Antibody variants against a carboxymuconolactone decarboxylase-like protein

The target is a carboxymuconolactone decarboxylase-like domain-containing protein from Alphaproteobacteria.

Target sequence: MALKKEDPAFQAGREMRKQLFGAGSIERLDAADDFHEPLENYVTAACFGETWTRPGLTLRERSLITMAICAALNRHTPLKRLVKCAVQNGATKEDIREVLLQTTLYIGVAGGVESWGLAAEALKEIDAY

Starting antibody Fv, numbered sequentially along each chain: VH: QVQLVQSGAEVKKPGASVKVSCKASGYTLSTGTLNWVRQAPGQGLEWMGDIHLVLNEKQYDKKFQGRVTMTRDTSISTAYMELSRLRSDDTAVYYCARITLDSYTGELEDVWGQGTTVTVSS VL: DIQMTQSPSFLSASVGDRVTITCRASQGIGNSLAWYQQKPEKAPKRLIYAASKLDSGVPSRFSGSGSGTEFTLTISSLQPEDFATYYCQQDSSTGWTFGQGTKLEIK

In silico complex, binder last:
């Protein structure tokens, strides 16, 4: 299990995390105290090192799926990050709109509408709207 | 297979500005953080700053803060580094560099441009 | 601001020798350390990342060790193509910092 910095997955995950989400995304990891270190190691190794690197889905597909989950769970900051991640990994504005439409069908209009506004904000922030 | 191709050599006078370009080949490659590094003749490597090519997030080393501007044009996969108020000690080879992540394999590769020689002389 | 200090700055050695270059960080950097090789008039080439992981195609005579603030690059048996300048480099959320370099020359 990839909970330690010595795990091979940790090294791959740190670079993946930096490339997908920028230098600031690993600041929490680099400065983690003893309370946060297990979480930061777990996220880096298990999420980004072991799961996001698997060949069964492309990074684009993983980004869109995770974006839909964040929208469904009303996770605003992660949603905006995942919209940007999806663009980085080749998703178009149309792809993102289709995912949001699909998600809204199953989570209801009230939950879905807010995610459209947040996605539009994220796209404007990187000049992709 | 990823390559970084930089603009050609430049000769500048003190007080002028220089803008070096760095173009990534390969339409399908994920972009990430691009770094700029310079090397004066006979000297070591000096990091100048980086830019995240999608997020447009930038950070500059303190030595260059206020003189360097890093930009990108996502439509042509090209990044730029502009250094203003040039001095003779800005004579150096300027490199762009990045770590490339293959979106299918997850493999990481170190990629450097060929370098751009900038000479600042009266 | 993280500073990287290499030693020695200059090293003279013969083919077949074992060579050790050290690098110290001004604060803890975990294992976020790379080693680069640069030959004259060429761009640097990364040999080692994450303190100890060899890049693809790098000969096994190169090895890296260390964590925290002290790191070592070792070449177990020098070959003619290894005469170059070597740099350590930290990679953190605040960017890259290079050591001043170690020039390795043939004796």
């Amino acid at each position: 299990m990839a909970l330690k910095k010595e795990d091979p997955a940790f090294q791959a995950g740190r670079e993946m995390r930096k490339q997908l989400f920028g230098a600031g995304s690993i600041e929490r990891l680099d400065a983690a105290d003893d309370f946060h270190e297990p979480l930061e190691n777990y996220v880096t190794a298990a999420c980004f090192g072991e799961t996001w690197t698997r060949p069964g889905l492309t990074l684009r597909e993983r980004s869109l799926i995770t974006m839909a989950i964040c929208a469904a769970l009303n996770r605003h900051t992660p949603l905006k990050r995942l919209v940007k991640c999806a663009v980085q990994n080749g998703a178009t504005k149309e792809d993102i709109r289709e995912v949001l439409l699909q998600t809204t069908l199953y989570i209801g209009v009230a939950g879905g509408v807010e995610s459209w506004g947040l996605a539009a904000e994220a796209l404007k922030e990187i000049d992709a709207y | 297979q990823v390559q970084l191709v930089q603009s050609g050599a430049e000769v500048k006078k003190p007080g002028a500005s220089v803008k070096v370009s760095c173009k990534a080949s390969g339409y399908t490659l994920s972009t990430g953080t691009l770094n700029w590094v310079r090397q004066a003749p006979g000297q070591g490597l000096e990091w100048m700053g980086d830019i995240h090519l999608v997020l447009n997030e930038k950070q500059y080393d303190k030595k260059f803060q206020g003189r360097v501007t890093m930009t990108r044009d996502t439509s042509i996969s090209t990044a730029y580094m502009e250094l203003s108020r040039l001095r003779s000690d800005d004579t150096a080879v300027y490199y762009c560099a990045r770590i490339t992540l293959d979106s299918y394999t997850g493999e990481l590769e170190d990629v450097w441009g060929q370098g751009t020689t900038v000479t600042v002389s009266s | 601001d993280i500073q990287m200090t290499q030693s020695p700055s200059f090293l003279s050695a013969s083919v077949g020798d074992r060579v050790t270059i050290t690098c110290r960080a001004s604060q803890g950097i975990g294992n976020s350390l790379a080693w680069y090789q640069q030959k004259p008039e060429k761009a640097p080439k990364r040999l080692i990342y994450a303190a100890s992981k060899l890049d693809s195609g790098v000969p096994s005579r190169f090895s890296g060790s260390g964590s925290g603030t002290e790191f070592t690059l070792t070449i177990s048996s020098l070959q003619p193509e290894d005469f170059a300048t070597y740099y350590c480099q930290q990679d953190s959320s605040t960017g890259w910092t290079f050591g001043q370099g170690t020039k390795l020359e043939i004796k």

All structures and binding outcomes described here are computed predictions, not measurements.

1. Heavy-chain L101V and L108H, both in CDR-H3, are together expected to reduce affinity. In the starting design, Leu101 rests against target Met16 and Leu108 against target Glu15. The mutant has no reliably modelled pose, and neither substitution can be blamed separately. The starting design remains the current lead.

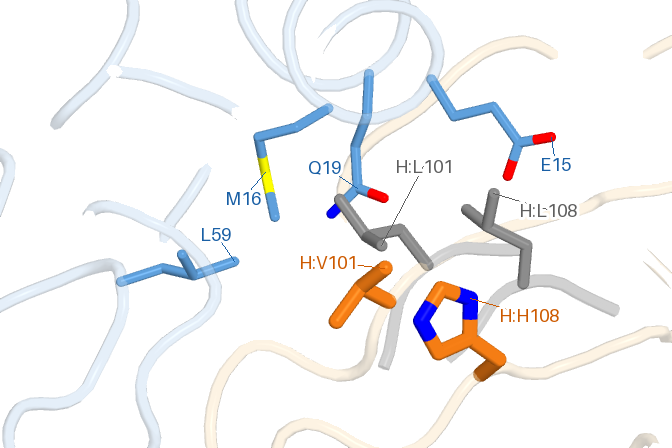
Heavy-chain L101V and L108H near target Glu15, Met16, Gln19 and Leu59, with old side chains gray, new ones orange and target residues blue. Each close-up shows one of several predicted models, with close polar atoms joined by dashes; the discussion ignores those that don't recur across predictions.

2. Heavy-chain Y104V, in CDR-H3, leaves predicted affinity about the same. Tyrosine lies against target Thr58, whereas valine finds no lasting partner, and light-chain Ser93 gains a hydrogen bond to target Asp30. The ring seems dispensable here, but the current lead keeps it.

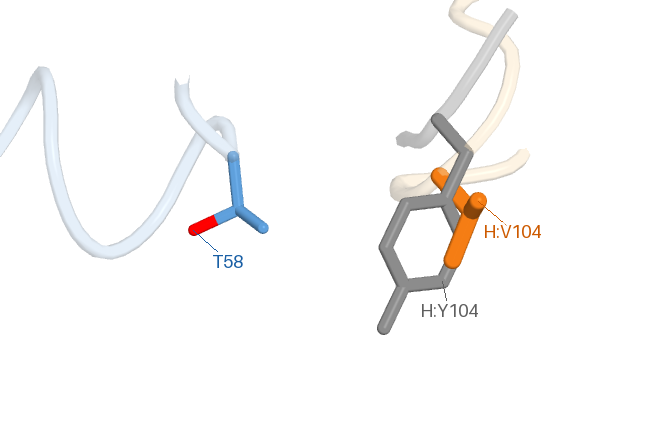
Heavy-chain Y104V beside target Thr58.

3. With heavy-chain L55S in CDR-H2 and I99H in CDR-H3, predicted affinity falls. Leu55 originally meets target Phe21 and Lys84, and Ile99 meets target Glu15. Both replacements are more polar and may forfeit hydrophobic packing, although the mutant's placement is too uncertain to tell.

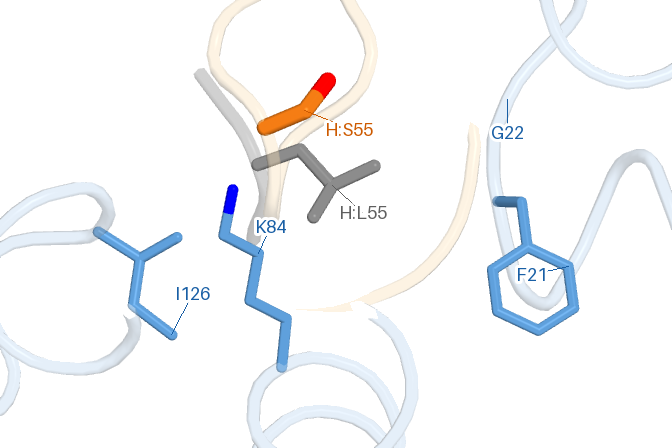
Heavy-chain L55S near target Phe21, Gly22, Lys84 and Ile126.

4. Predicted affinity falls with light-chain S92Y, in CDR-L3. Serine only grazes target Arg14, Lys18 and Asp30. A bulky ring may be hard to accommodate in this setting, but no dependable pose emerges to confirm that.

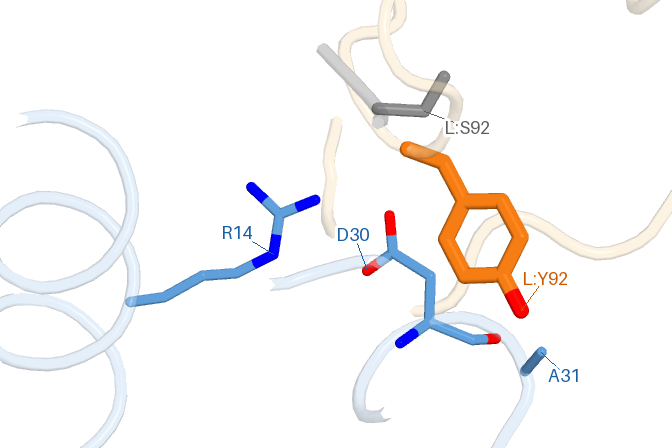
Light-chain S92Y, laid onto the earlier design's pose, near target Arg14, Asp30 and Ala31.

5. Light-chain S93G, in CDR-L3, is expected to reduce affinity. Serine sits against target Ile26 and Glu27, and its backbone hydrogen-bonds to target Asp30. Glycine removes the side chain and may loosen the loop; its own contacts are uncertain.

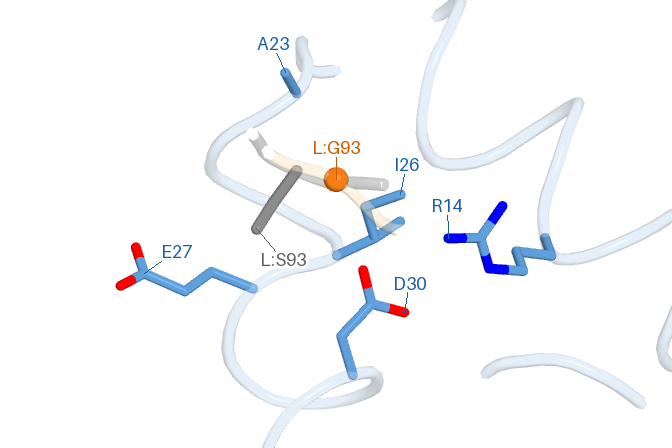
Light-chain S93G, laid onto the earlier design's pose, near target Ile26, Glu27 and Asp30.

6. For heavy-chain L55E, in CDR-H2, predicted affinity falls. The mutant cannot be placed with confidence. Glutamate might in principle pair with target Lys84, but leucine's nonpolar packing against that residue and target Phe21 seems to suit the site better.

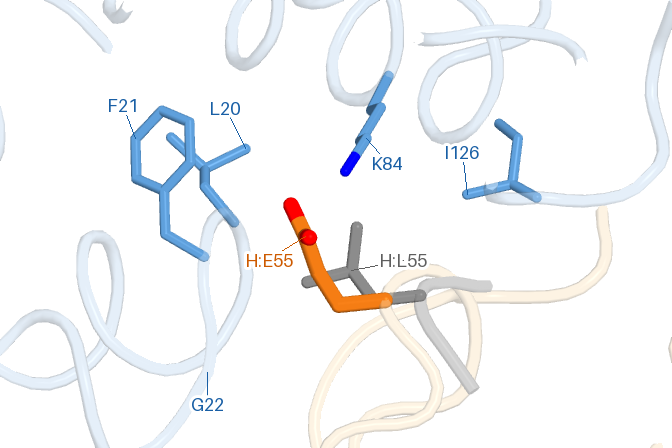
Heavy-chain L55E near target Phe21, Lys84 and Ile126.

7. Heavy-chain G32R, in CDR-H1, is expected to reduce affinity. Glycine lightly brushes target Gln19 and Gln88. No convincing complex is modelled with arginine, perhaps because the loop has little room for a long side chain.

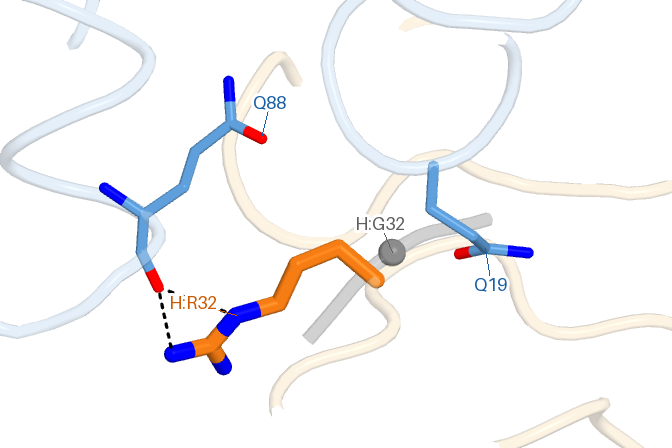
Heavy-chain G32R beside target Gln19 and Gln88.

8. With heavy-chain H52F, in CDR-H2, predicted affinity rises. Histidine hydrogen-bonds to the backbone of target Gln19 and touches Gly22; phenylalanine spreads across target Gln19, Phe21, Gly22 and Gln88. Heavy-chain Val54 now reaches target Val87, and heavy-chain Leu101 and Leu108 reach target Gln19. Broader packing apparently outweighs the lost contacts, which include heavy-chain Thr33's backbone hydrogen bond to Gln19. This mutant becomes the current lead.

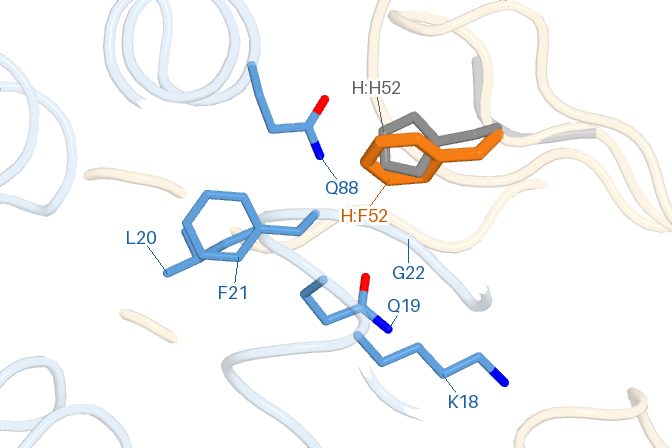
Heavy-chain H52F among target Gln19, Phe21, Gly22 and Gln88.

9. Heavy-chain G106R, in CDR-H3, is expected to enhance affinity. Glycine has no stable contact, whereas arginine hydrogen-bonds to the backbone of target Trp52, Arg54 and Leu57 and lies along Leu59. Its guanidinium group suits backbone carbonyls, probably enough to offset the like charge of nearby target Arg62. Heavy-chain Ser103 also gains hydrogen bonds to the backbone of target Leu59 and Arg60. The substitution is carried forward.

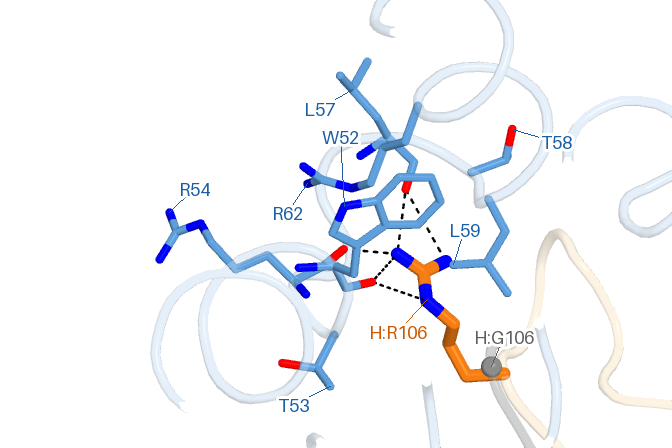
Heavy-chain G106R among target Trp52, Arg54, Leu57, Leu59 and Arg62.

10. When heavy-chain L101I and R106G are combined in CDR-H3, predicted affinity falls. Isoleucine retains leucine's contacts with target Met16, Gln19 and Leu59, but the hydrogen bonds gained in mutant 9 disappear. That makes the reversion the likelier cause, although L101I is not tested alone.

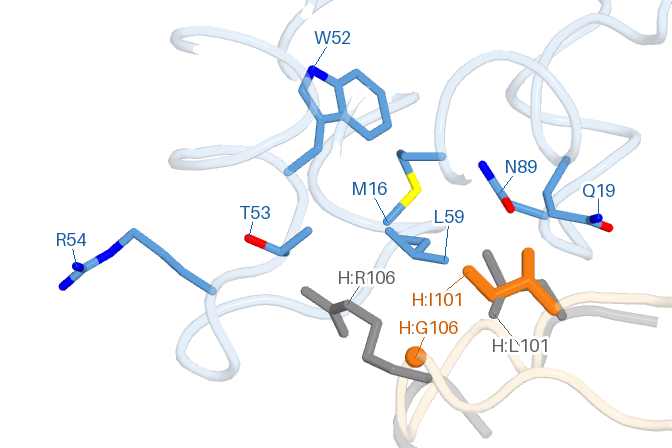
Heavy-chain L101I and R106G near target Met16, Gln19, Trp52, Arg54 and Leu59.

11. Light-chain S92Y and G95R, both in CDR-L3, are together expected to enhance affinity. Tyr92 keeps serine's backbone hydrogen bond to target Arg14 and adds packing against it. Gly95 skims target Lys18, while Arg95 holds no steady contact. Light-chain Thr94 gains packing on Lys18 as light-chain Ser93 loses a backbone hydrogen bond to it. The contrast with mutant 4 could reflect either Arg95 or the altered heavy chain. Both substitutions join the current lead.

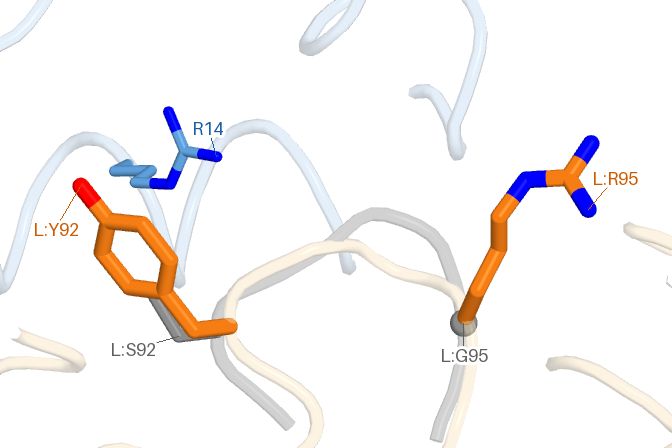
Light-chain S92Y and G95R with target Arg14.

12. Predicted affinity is essentially unchanged by heavy-chain D110E, in CDR-H3. Neither acidic side chain engages the target steadily, which may explain the tolerance, though heavy-chain Arg106 loses a hydrogen bond to the backbone of target Thr53. Aspartate stays.

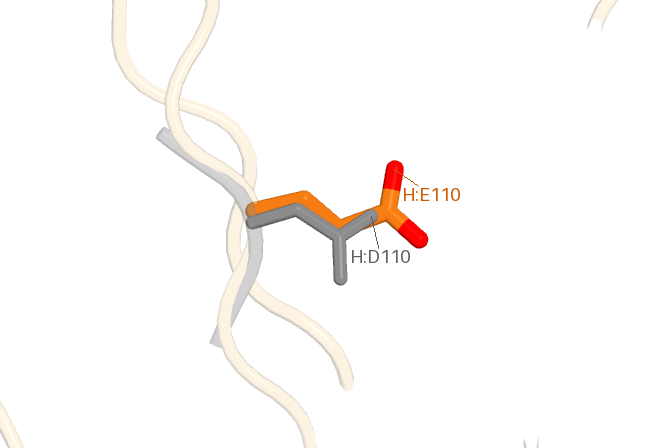
Heavy-chain D110E, with no target residue close enough to draw.

13. Heavy-chain I99R, in CDR-H3, makes little difference to predicted affinity. Isoleucine by now only brushes target Gln19, and arginine finds no regular partner, so the position appears peripheral. The substitution is not kept.

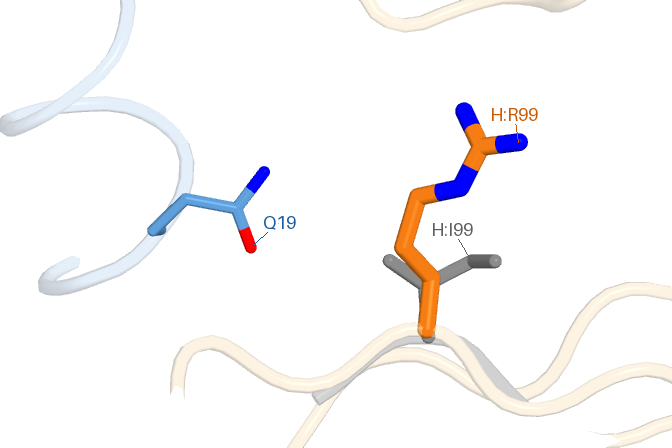
Heavy-chain I99R near target Gln19.

14. With heavy-chain G32Y, in CDR-H1, predicted affinity falls sharply. In the current lead, the glycine backbone hydrogen-bonds to target Gln88, which tyrosine scarcely touches. Heavy-chain Ser103 also loses its hold on target Asn89. As with arginine, a large side chain here probably disturbs the loop's close approach.

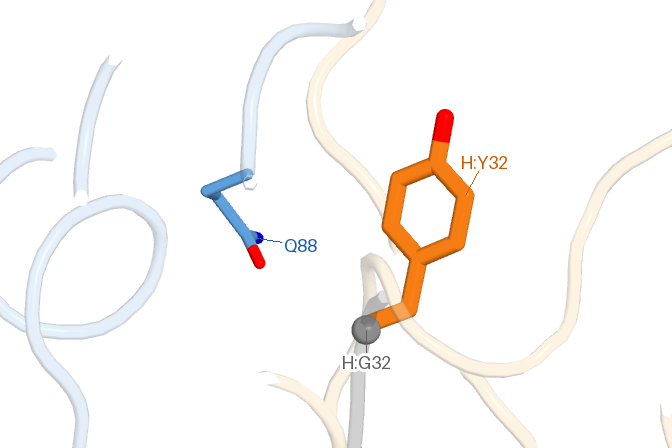
Heavy-chain G32Y beside target Gln88.

15. Heavy-chain V54S, in CDR-H2, is expected to reduce affinity. Valine packs against target Val87 and Gln88; serine keeps the Gln88 contact and adds a hydrogen bond but leaves Val87. Heavy-chain Ser103 and Tyr104 also part from target Asn89 and Thr58, respectively. The new polar bond seems a poor exchange for these contacts.

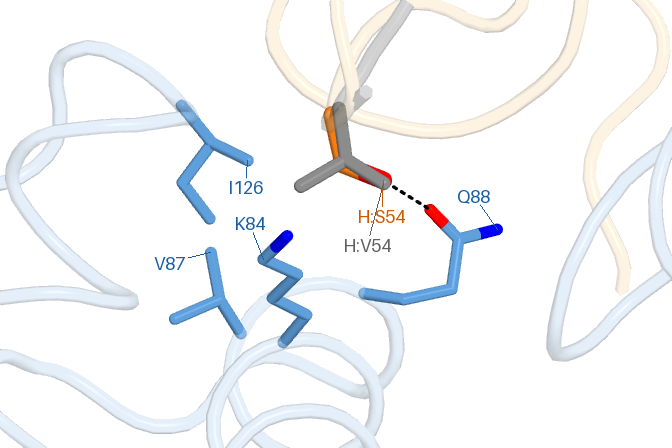
Heavy-chain V54S near target Lys84, Val87, Gln88 and Ile126.

16. For heavy-chain F52W with E57Y, both in CDR-H2, predicted affinity falls steeply. Phenylalanine covers target Gln19 through Gly22 and Gln88, whereas tryptophan meets only target Lys18 and Gly22. Glu57 grazes target Phe21 and Gly24; Tyr57 contacts target Ala23 and hydrogen-bonds to Glu27. Some CDR-H3 contacts are lost too. Tryptophan may be too large, but the substitutions' effects cannot be separated.

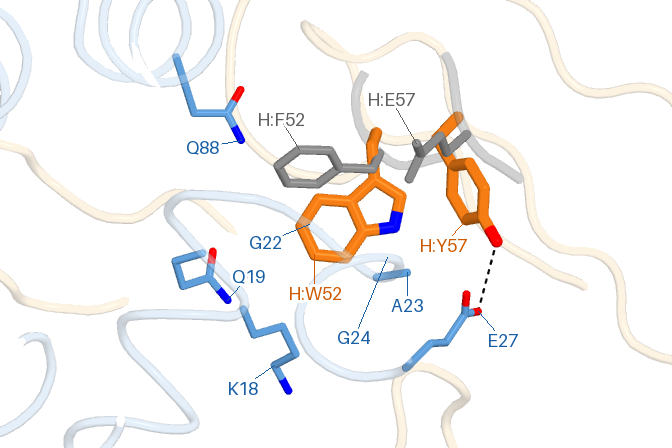
Heavy-chain F52W and E57Y near target Lys18, Gln19, Gly22, Ala23, Glu27 and Gln88.

17. Predicted affinity holds roughly level with heavy-chain L108V, in CDR-H3. Leucine rests on target Gln19, which the shorter valine hardly reaches, suggesting that this contact contributes little. The current lead retains leucine.

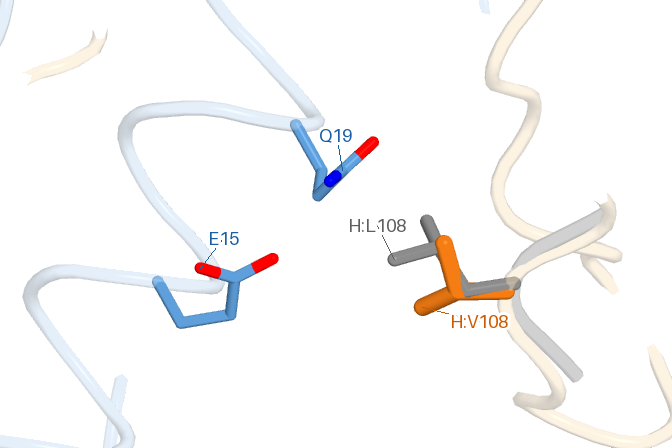
Heavy-chain L108V near target Glu15 and Gln19.

The best design overall is mutant 11, carrying heavy-chain H52F and G106R with light-chain S92Y and G95R. Its predicted affinity is far above that of the starting design, and its interface is modelled with confidence.

Final sequence: VH: QVQLVQSGAEVKKPGASVKVSCKASGYTLSTGTLNWVRQAPGQGLEWMGDIFLVLNEKQYDKKFQGRVTMTRDTSISTAYMELSRLRSDDTAVYYCARITLDSYTRELEDVWGQGTTVTVSS VL: DIQMTQSPSFLSASVGDRVTITCRASQGIGNSLAWYQQKPEKAPKRLIYAASKLDSGVPSRFSGSGSGTEFTLTISSLQPEDFATYYCQQDYSTRWTFGQGTKLEIK

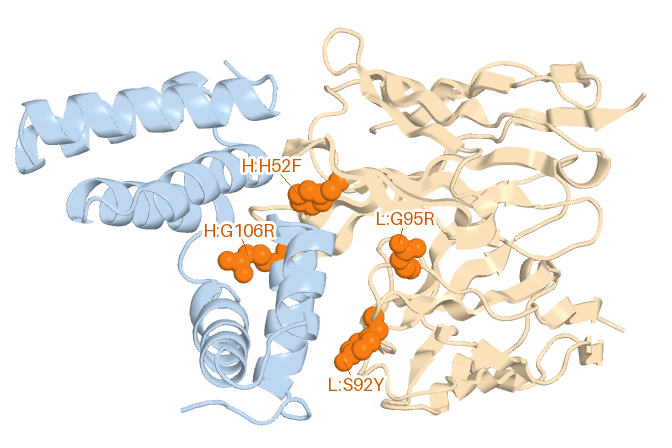
The whole final complex, with the target pale blue, the antibody pale orange and side chains that differ from the start as orange spheres.

Against this target, the predictions most clearly favor phenylalanine at heavy-chain 52, packing across target Gln19 to Gly22 and Gln88, and arginine at heavy-chain 106, donating hydrogen bonds to the target backbone between Trp52 and Leu57. They also favor nonpolar heavy-chain Val54 and Leu55 against the target helix bearing Lys84 and Val87, and glycine at heavy-chain 32 beside target Gln88. Heavy-chain Leu101 and Ser103 add packing and hydrogen bonds around target Leu59, though neither is tested alone.

On the light chain, Asp91 forms a salt bridge with target Lys18, and Tyr92 lies against target Arg14, favored here only alongside Arg95 and the heavy-chain substitutions. Heavy-chain positions 99, 104, 108 and 110 tolerate the single substitutions tried. The predictions disfavor bulk at heavy-chain 32, polar replacements at heavy-chain 54 and 55, glycine at light-chain 93, and the pairing of heavy-chain Trp52 with Tyr57.